# Side-chain changes in a minibinder against a DUF4129 protein

The target was the DUF4129 domain-containing protein from Micrococcales.

Target sequence: MPAPLPEAVADELTRLVRRWQALPLDQALSFSAPVRALAQQYAAARHPGIPLPDLGPAVLPDQLTVVLYDALAAGDVTPAAAHADLVGLRRTLSARPNAGSRPVE

Starting binder sequence: MRTWRDLIREMLEEGVTDAEEVARRIREFLRENGRDLENFVEFWRFLRERYASQPEEELRKAREKGLFDIIDEALEELLNQ

Predicted complex (target, then binder):
Amino acid sequence: MPAPLPEAVADELTRLVRRWQALPLDQALSFSAPVRALAQQYAAARHPGIPLPDLGPAVLPDQLTVVLYDALAAGDVTPAAAHADLVGLRRTLSARPNAGSRPVE
Amino acid sequence: MRTWRDLIREMLEEGVTDAEEVARRIREFLRENGRDLENFVEFWRFLRERYASQPEEELRKAREKGLFDIIDEALEELLNQ
């Protein structure tokens, strides 16, 4: 029987997925690279040398979910580190309106 | 952005129980997103177990109604075409 995700991690993942679902396609595409990079980081611990399949922004949040779960179960990342990673991604997604108002610094 | 999780929610809400209809919807979803069936099938095998770990009510209901098993059947049908 698979163990549940730690509550704090599961909550942040849910917030990230809901935020992603609210994005227009062009913004989901622009944010795919950092999400994919984190997902690939988690995947490398369990599947070394195997790149994460590119299944597009419609599947990417669930790909992150799968690889994060496996990394936590294997002990390759701590719940605290995973929580911080997800908070960081959510802040990136939330900064979209602010980033559009400021020139690149 | 309409996601795979949104497709699951839609099929649950509509009460879809026919593997051929689920296969048709999955084929359209993959075509609209330009994605490879074989990689998606491998991904789904890992994803359905992790959905069971999620506390979300819609995913719990989908599992309880047997939708995940119907998705498995639909994907096998697509692979055999």

All structures and shifts in binding described here were computed by a model, and none was measured.

## Step 1: Serine in place of Asn39

Asn39, in the binder's third helix, only grazed target Leu55. With serine there, the design ranked about level with the start, which remained the parent, the best design so far and the basis for the next change. Serine brushed the same leucine, suggesting that the larger amide had contributed little.

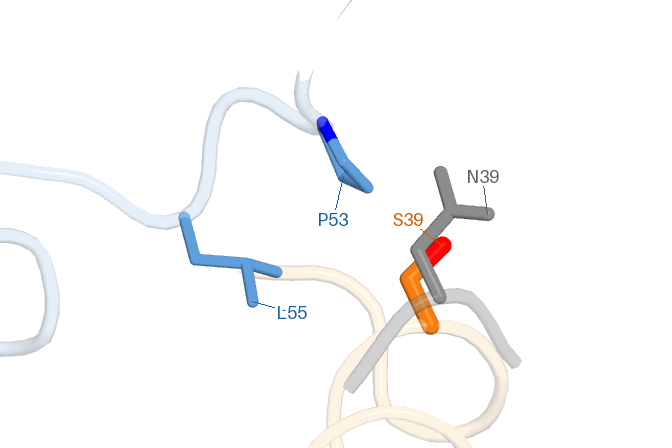
Binder Asn39 (gray) and its serine replacement (orange), with target Pro53 and Leu55 (blue). Throughout, dashed lines are the polar contacts of just the one model drawn; the text counts only contacts that most of the models share.

## Step 2: Tyrosine in place of Glu58

Glu58, in the binder's fourth helix, had no lasting contact with the target. The tyrosine variant was predicted to bind more tightly and became the parent. The aromatic ring found no steady partner either, so the contacts did not explain the gain.

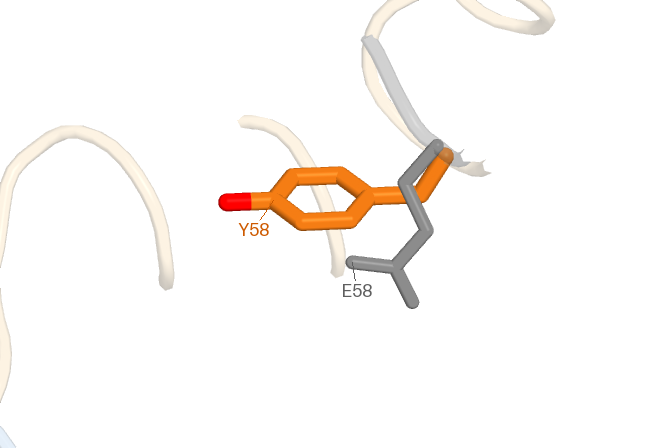
Tyrosine in place of binder Glu58, with no target residue near enough to draw.

## Step 3: Glutamine in place of Glu56

Binder Glu56 lay in the loop after the third helix, against target Thr14. Glutamine, similar in size but uncharged, ranked far lower and was dropped.

The binder shifted, leaving the glutamine just brushing target Leu5 and Thr65. Binder Trp4 and Arg5 gained contacts, but its Phe40 and Phe43 lost target Val59 and Asp62, respectively. The acidic group may have helped position the binder.

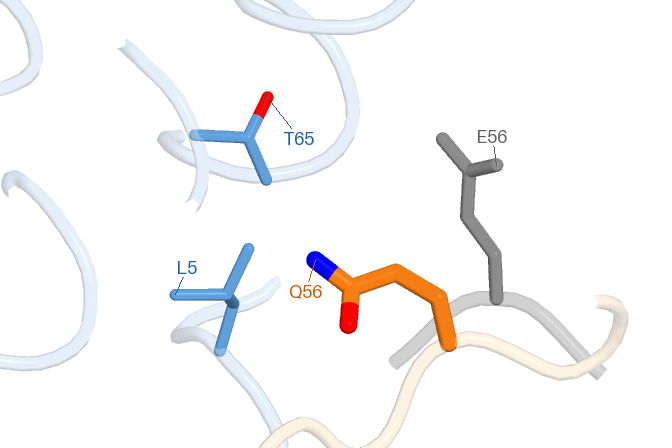
Glutamine in place of binder Glu56 near target Leu5 and Thr65, with the old binder overlaid on the new pose.

## Step 4: Histidine in place of Asp6

In the binder's first helix, Asp6 lightly touched target Gln21. Histidine made predicted binding much weaker, so aspartate stayed.

The ring lay against target Gln21 and hydrogen-bonded to it, while contacts changed elsewhere: binder Phe43 left target Asp62, and binder Arg50 left target Tyr69. The new bond apparently could not offset those losses or the missing charge.

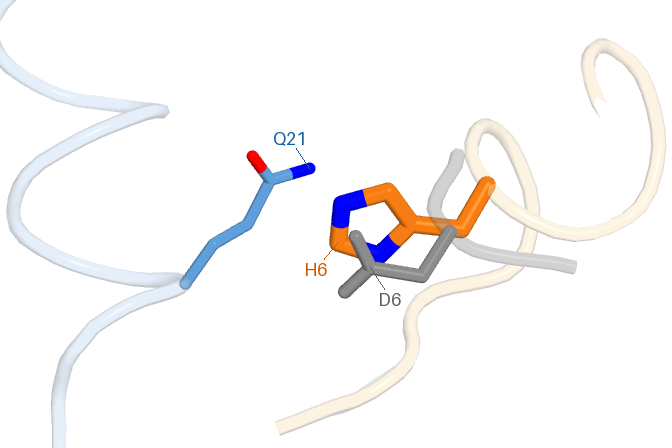
Histidine in place of binder Asp6, beside target Gln21.

## Step 5: Isoleucine in place of Leu47

Leu47, in the binder's third helix, rested on Asp62 and Val66 of a target helix. Its isomer isoleucine ranked lower and was not kept.

Isoleucine held both contacts and added target Thr65, but binder Phe43 lost target Val66. Branching closer to the backbone may have disturbed the packing shared by these neighboring side chains.

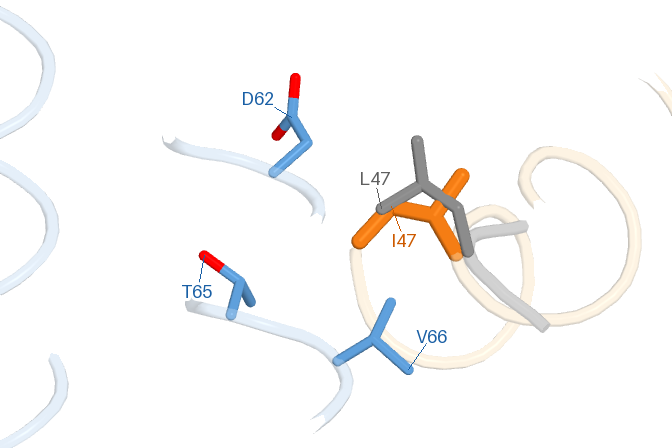
Isoleucine in place of binder Leu47, with target Asp62, Thr65 and Val66.

## Step 6: Arginine in place of Thr3

Thr3, in the binder's opening loop, sat against target Gln21 and hydrogen-bonded to it. The arginine variant ranked far below the parent and was set aside. It could not be placed reliably on the target, so any explanation, such as a long side chain crowding a small site, remained tentative.

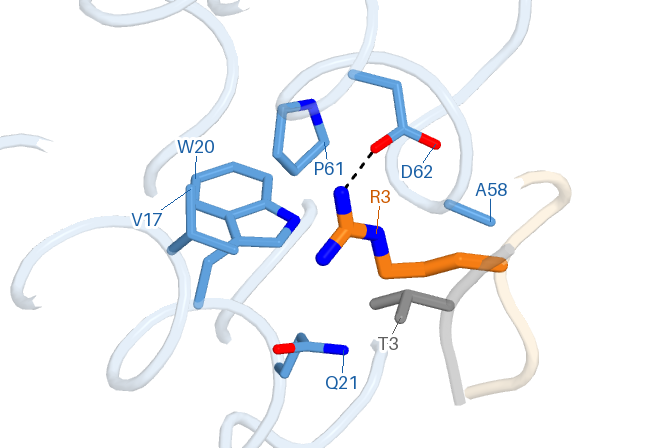
Arginine in place of binder Thr3, with target residues including Val17, Trp20, Gln21 and Asp62.

## Step 7: Glutamate in place of Trp4

Trp4, in the binder's first helix, shared a backbone-to-backbone hydrogen bond with target Ala58. With glutamate, the design was predicted to bind much more weakly, and the parent stood.

The glutamate met target Val59 in a shifted pose that lacked both that bond and the one from binder Thr3 to target Gln21. Although tryptophan bonded through its backbone, its bulky ring probably helped hold that backbone in place.

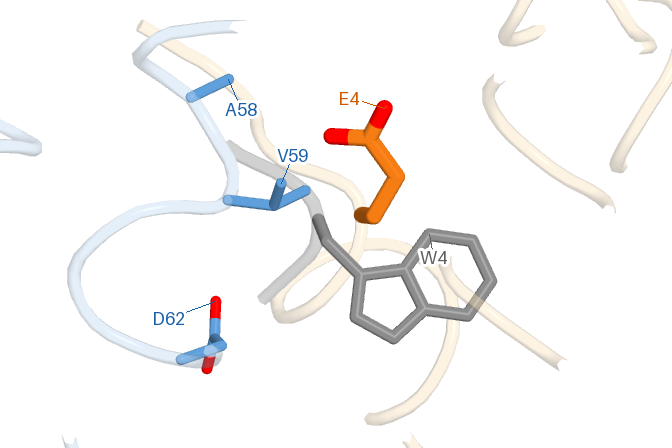
Glutamate in place of binder Trp4, with target Ala58, Val59 and Asp62.

## Step 8: Methionine in place of Arg63

Arg63, in the binder's fourth helix, made no consistent target contact. Uncharged methionine ranked higher and was carried forward alongside Tyr58.

Methionine had no steady partner either, but hydrogen bonds appeared from binder Arg5 to target Thr65 and from binder Asp6 to target Gln21. The benefit was presumably indirect, perhaps through how the binder's helices settled.

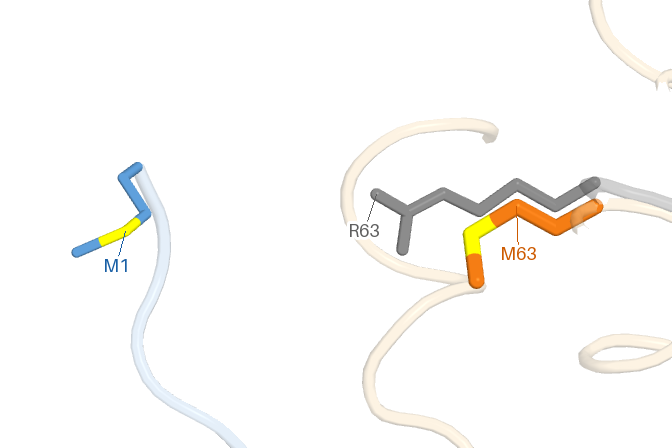
Methionine in place of binder Arg63, with target Met1.

## Step 9: Glutamine in place of Glu56, on the new parent

Binder Glu56 now formed a salt bridge with target Arg18 as well as touching target Thr14. Changing it to glutamine greatly weakened predicted binding, and glutamate was retained.

The glutamine moved onto target Thr65 as the binder shifted and its Phe40 left target Val59. A neutral amide cannot form a salt bridge, so the loop had probably lost an anchor.

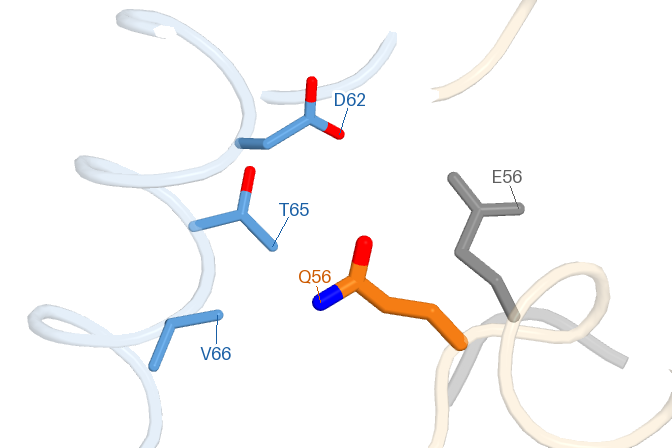
Glutamine in place of binder Glu56 near target Asp62, Thr65 and Val66, with the old binder overlaid on the new pose.

## Step 10: Aspartate in place of Glu56

Aspartate offered the same charge as binder Glu56, the partner of target Thr14 and Arg18, on a chain one carbon shorter. It ranked far lower and was discarded. No stable target contact remained at this position. Taken with the glutamine results, this suggested that the site needed both charge and reach.

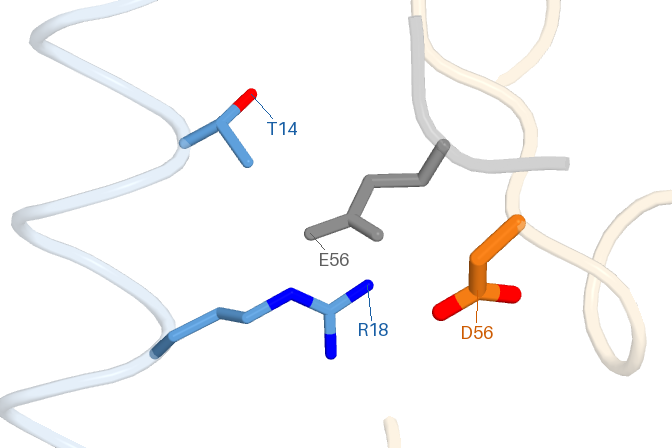
Aspartate in place of binder Glu56, with target Thr14 and Arg18.

## Step 11: Glutamate in place of Arg50

From the binder's third helix, Arg50 lay across target Val66 and Tyr69 and formed a salt bridge with target Asp70. The glutamate variant was predicted to bind far more weakly, so arginine stayed.

Glutamate still touched the valine but brought a negative charge close to target Asp70, probably turning attraction into repulsion.

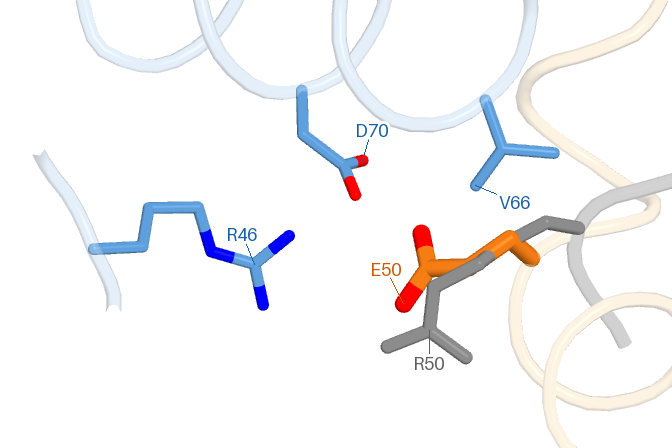
Glutamate in place of binder Arg50 near target Arg46, Val66 and Asp70, with the old binder overlaid on the new pose.

## Step 12: Arginine in place of Leu47

Binder Leu47, seated on target Asp62 and Val66, was changed to positively charged arginine. The design ranked much lower and was not pursued. Arginine kept only the valine contact and formed no salt bridge with the aspartate, so it may have left an unpaired charge in a spot suited to nonpolar packing.

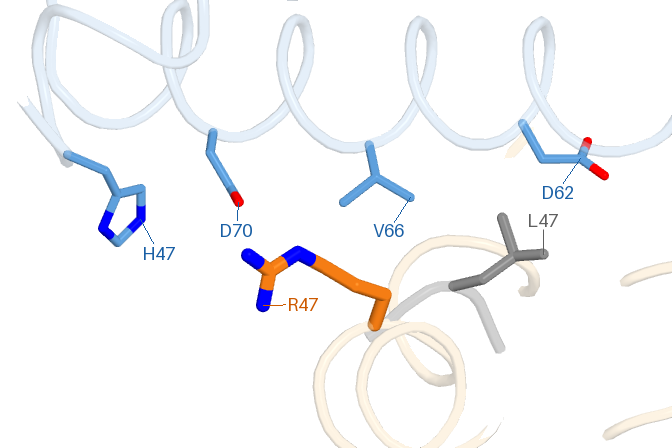
Arginine in place of binder Leu47, with target His47, Asp62, Val66 and Asp70.

## Step 13: Alanine in place of Tyr58

In the current parent, binder Tyr58 made glancing contact with target Gln21. Trimming it to alanine weakened predicted binding sharply, and tyrosine was kept.

Alanine had no steady partner, but losing so faint a contact hardly explained the drop. The ring may instead have supported the binder's own structure, which would also fit its advantage over glutamate.

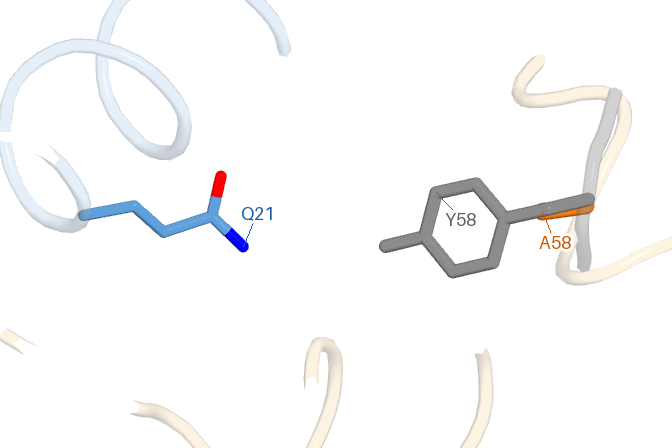
Alanine in place of binder Tyr58, with target Gln21.

## Step 14: Lysine in place of Tyr51

Tyr51, in the binder's third helix, pressed against target Asp62 and hydrogen-bonded to it. Lysine ranked far lower, leaving the parent unchanged.

Despite its complementary charge, lysine made no lasting target contact, and binder Phe40 and Phe43 lost target Val59 and Val66, respectively. The rigid ring probably presented its hydroxyl with a precision that a flexible chain could not match.

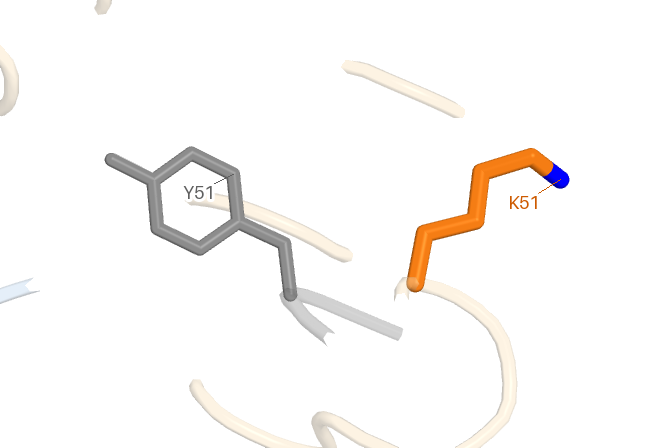
Lysine in place of binder Tyr51, with the old binder overlaid on the new pose and no target residue near enough to draw.

## Step 15: Glutamate in place of Arg2

Arg2, in the binder's opening loop, only skimmed target Ala58. With glutamate there, the binder was predicted to bind much more weakly, and the change was dropped.

The binder took a different pose, with no steady contact from the glutamate. The charge reversal may have mattered beyond this residue, though the local contacts did not show how.

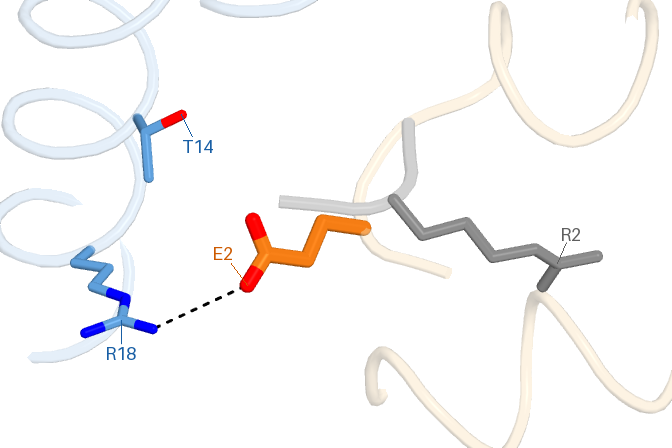
Glutamate in place of binder Arg2, with target Thr14 and Arg18 and the old binder overlaid on the new pose.

## Step 16: Isoleucine in place of Arg35

Arg35, in the loop after the binder's second helix, lay against target loop residues Leu55 and Gly56 and hydrogen-bonded to the leucine's backbone. Isoleucine ranked higher and joined Tyr58 and Met63 in the parent.

It touched only target Leu55. Binder Asn33 reached target Ala58, while some contacts disappeared, including the bond from binder Asp6 to target Gln21. A compact nonpolar group may have suited the leucine better than a flexible, charged one that is costly to draw out of water.

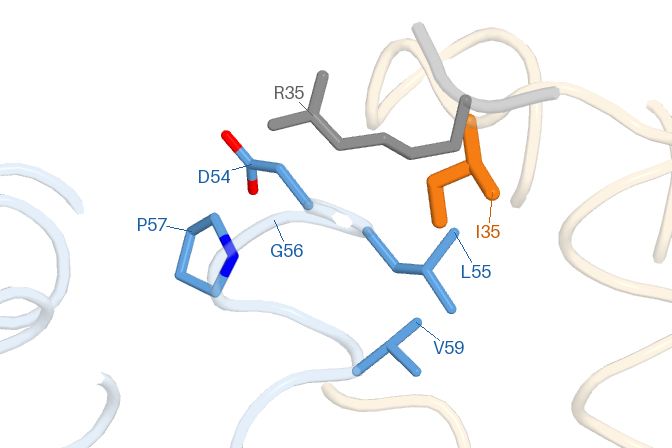
Isoleucine in place of binder Arg35, with target Asp54, Leu55, Gly56, Pro57 and Val59.

## Step 17: Leucine in place of Pro55

Binder Pro55, in the loop after the third helix, contacted target Ala10. Leucine left predicted binding essentially unchanged and was not adopted. A backbone hydrogen bond to target Thr14 replaced the alanine contact, apparently an even trade.

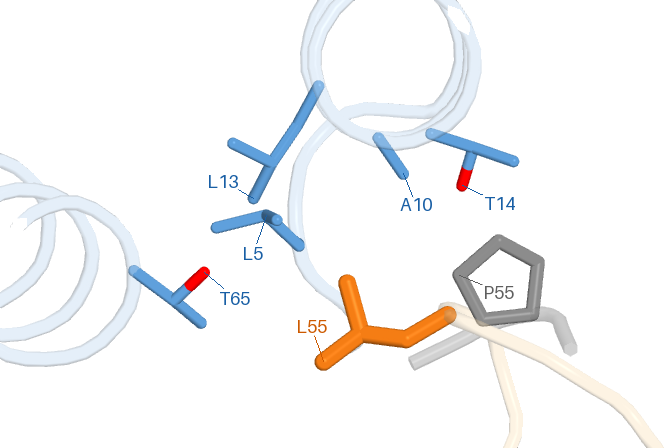
Leucine in place of binder Pro55, with target Leu5, Ala10, Leu13, Thr14 and Thr65.

## Step 18: Methionine in place of Leu47

Binder Leu47 still rested on target Asp62 and Val66. Methionine, also nonpolar but unbranched, ranked far lower, so leucine remained.

Like isoleucine, it kept both contacts and added target Thr65, which here lost its hydrogen bond with binder Arg5. All three replacements pointed to a need for leucine's particular shape, beyond its nonpolar character.

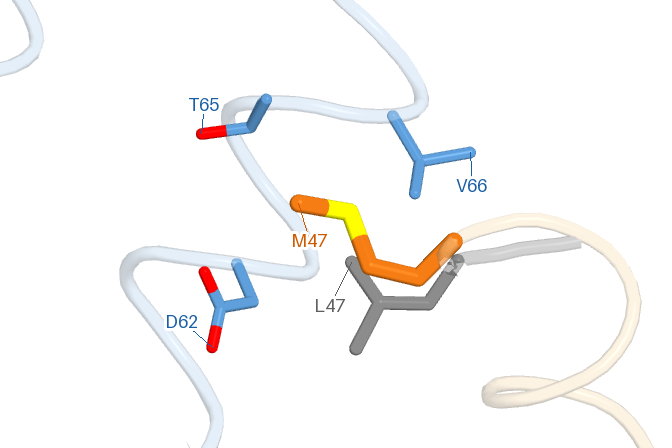
Methionine in place of binder Leu47, with target Asp62, Thr65 and Val66.

## Step 19: Glutamate in place of Ser53

At the end of the binder's third helix, Ser53 touched target Pro4 and Tyr69. The glutamate variant ranked about the same, and the parent was kept. Both contacts persisted, suggesting room for a longer, charged side chain.

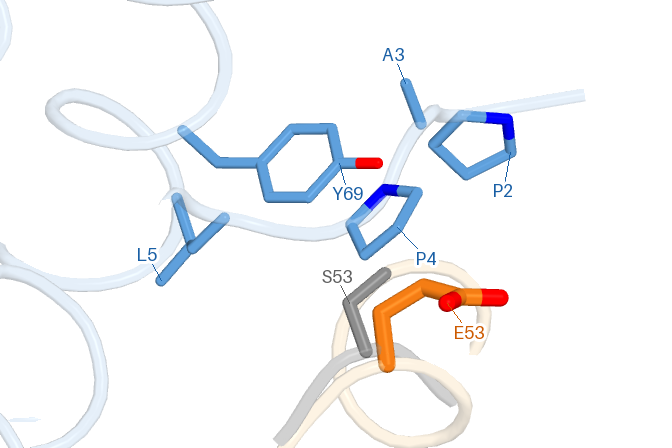
Glutamate in place of binder Ser53, with target residues including Pro4 and Tyr69.

## The best design and what the target favored

The best design came from step 16 and carried tyrosine in place of Glu58, methionine in place of Arg63 and isoleucine in place of Arg35. It ranked far higher than the start, and its interface was predicted with confidence.

Final binder sequence: MRTWRDLIREMLEEGVTDAEEVARRIREFLRENGIDLENFVEFWRFLRERYASQPEEYLRKAMEKGLFDIIDEALEELLNQ

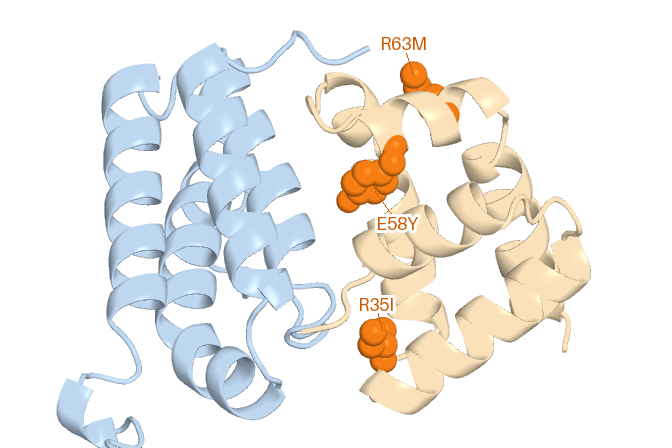
The final complex, with the target pale blue, the binder pale orange and the changed side chains as orange spheres.

The predictions favored a close fit between the binder's third helix and the target surface around Asp62 and Val66. On the binder, that meant leucine at 47, a hydrogen-bonding tyrosine at 51 and a positive arginine at 50 facing target Asp70. Binder Phe40 and Phe43 added packing, though neither was varied. In the following loop, position 56 did best with glutamate, whose length and charge suited target Arg18.

Near the binder's amino terminus, the predictions favored keeping Arg2, Thr3, Trp4 and Asp6 around target Gln21 and Ala58. They also preferred nonpolar isoleucine at binder position 35 against target Leu55, and binder Tyr58 and Met63 for reasons the contacts left unclear. Binder positions 39, 53 and 55 each tolerated the one change tried.

The changes to avoid, by these predictions, were reversing the charge at binder position 2 or 50, neutralizing or shortening Glu56, reshaping Leu47, removing the ring of Tyr58, and putting charged residues at 3, 4, 47 or 51, even with an opposite charge nearby on the target.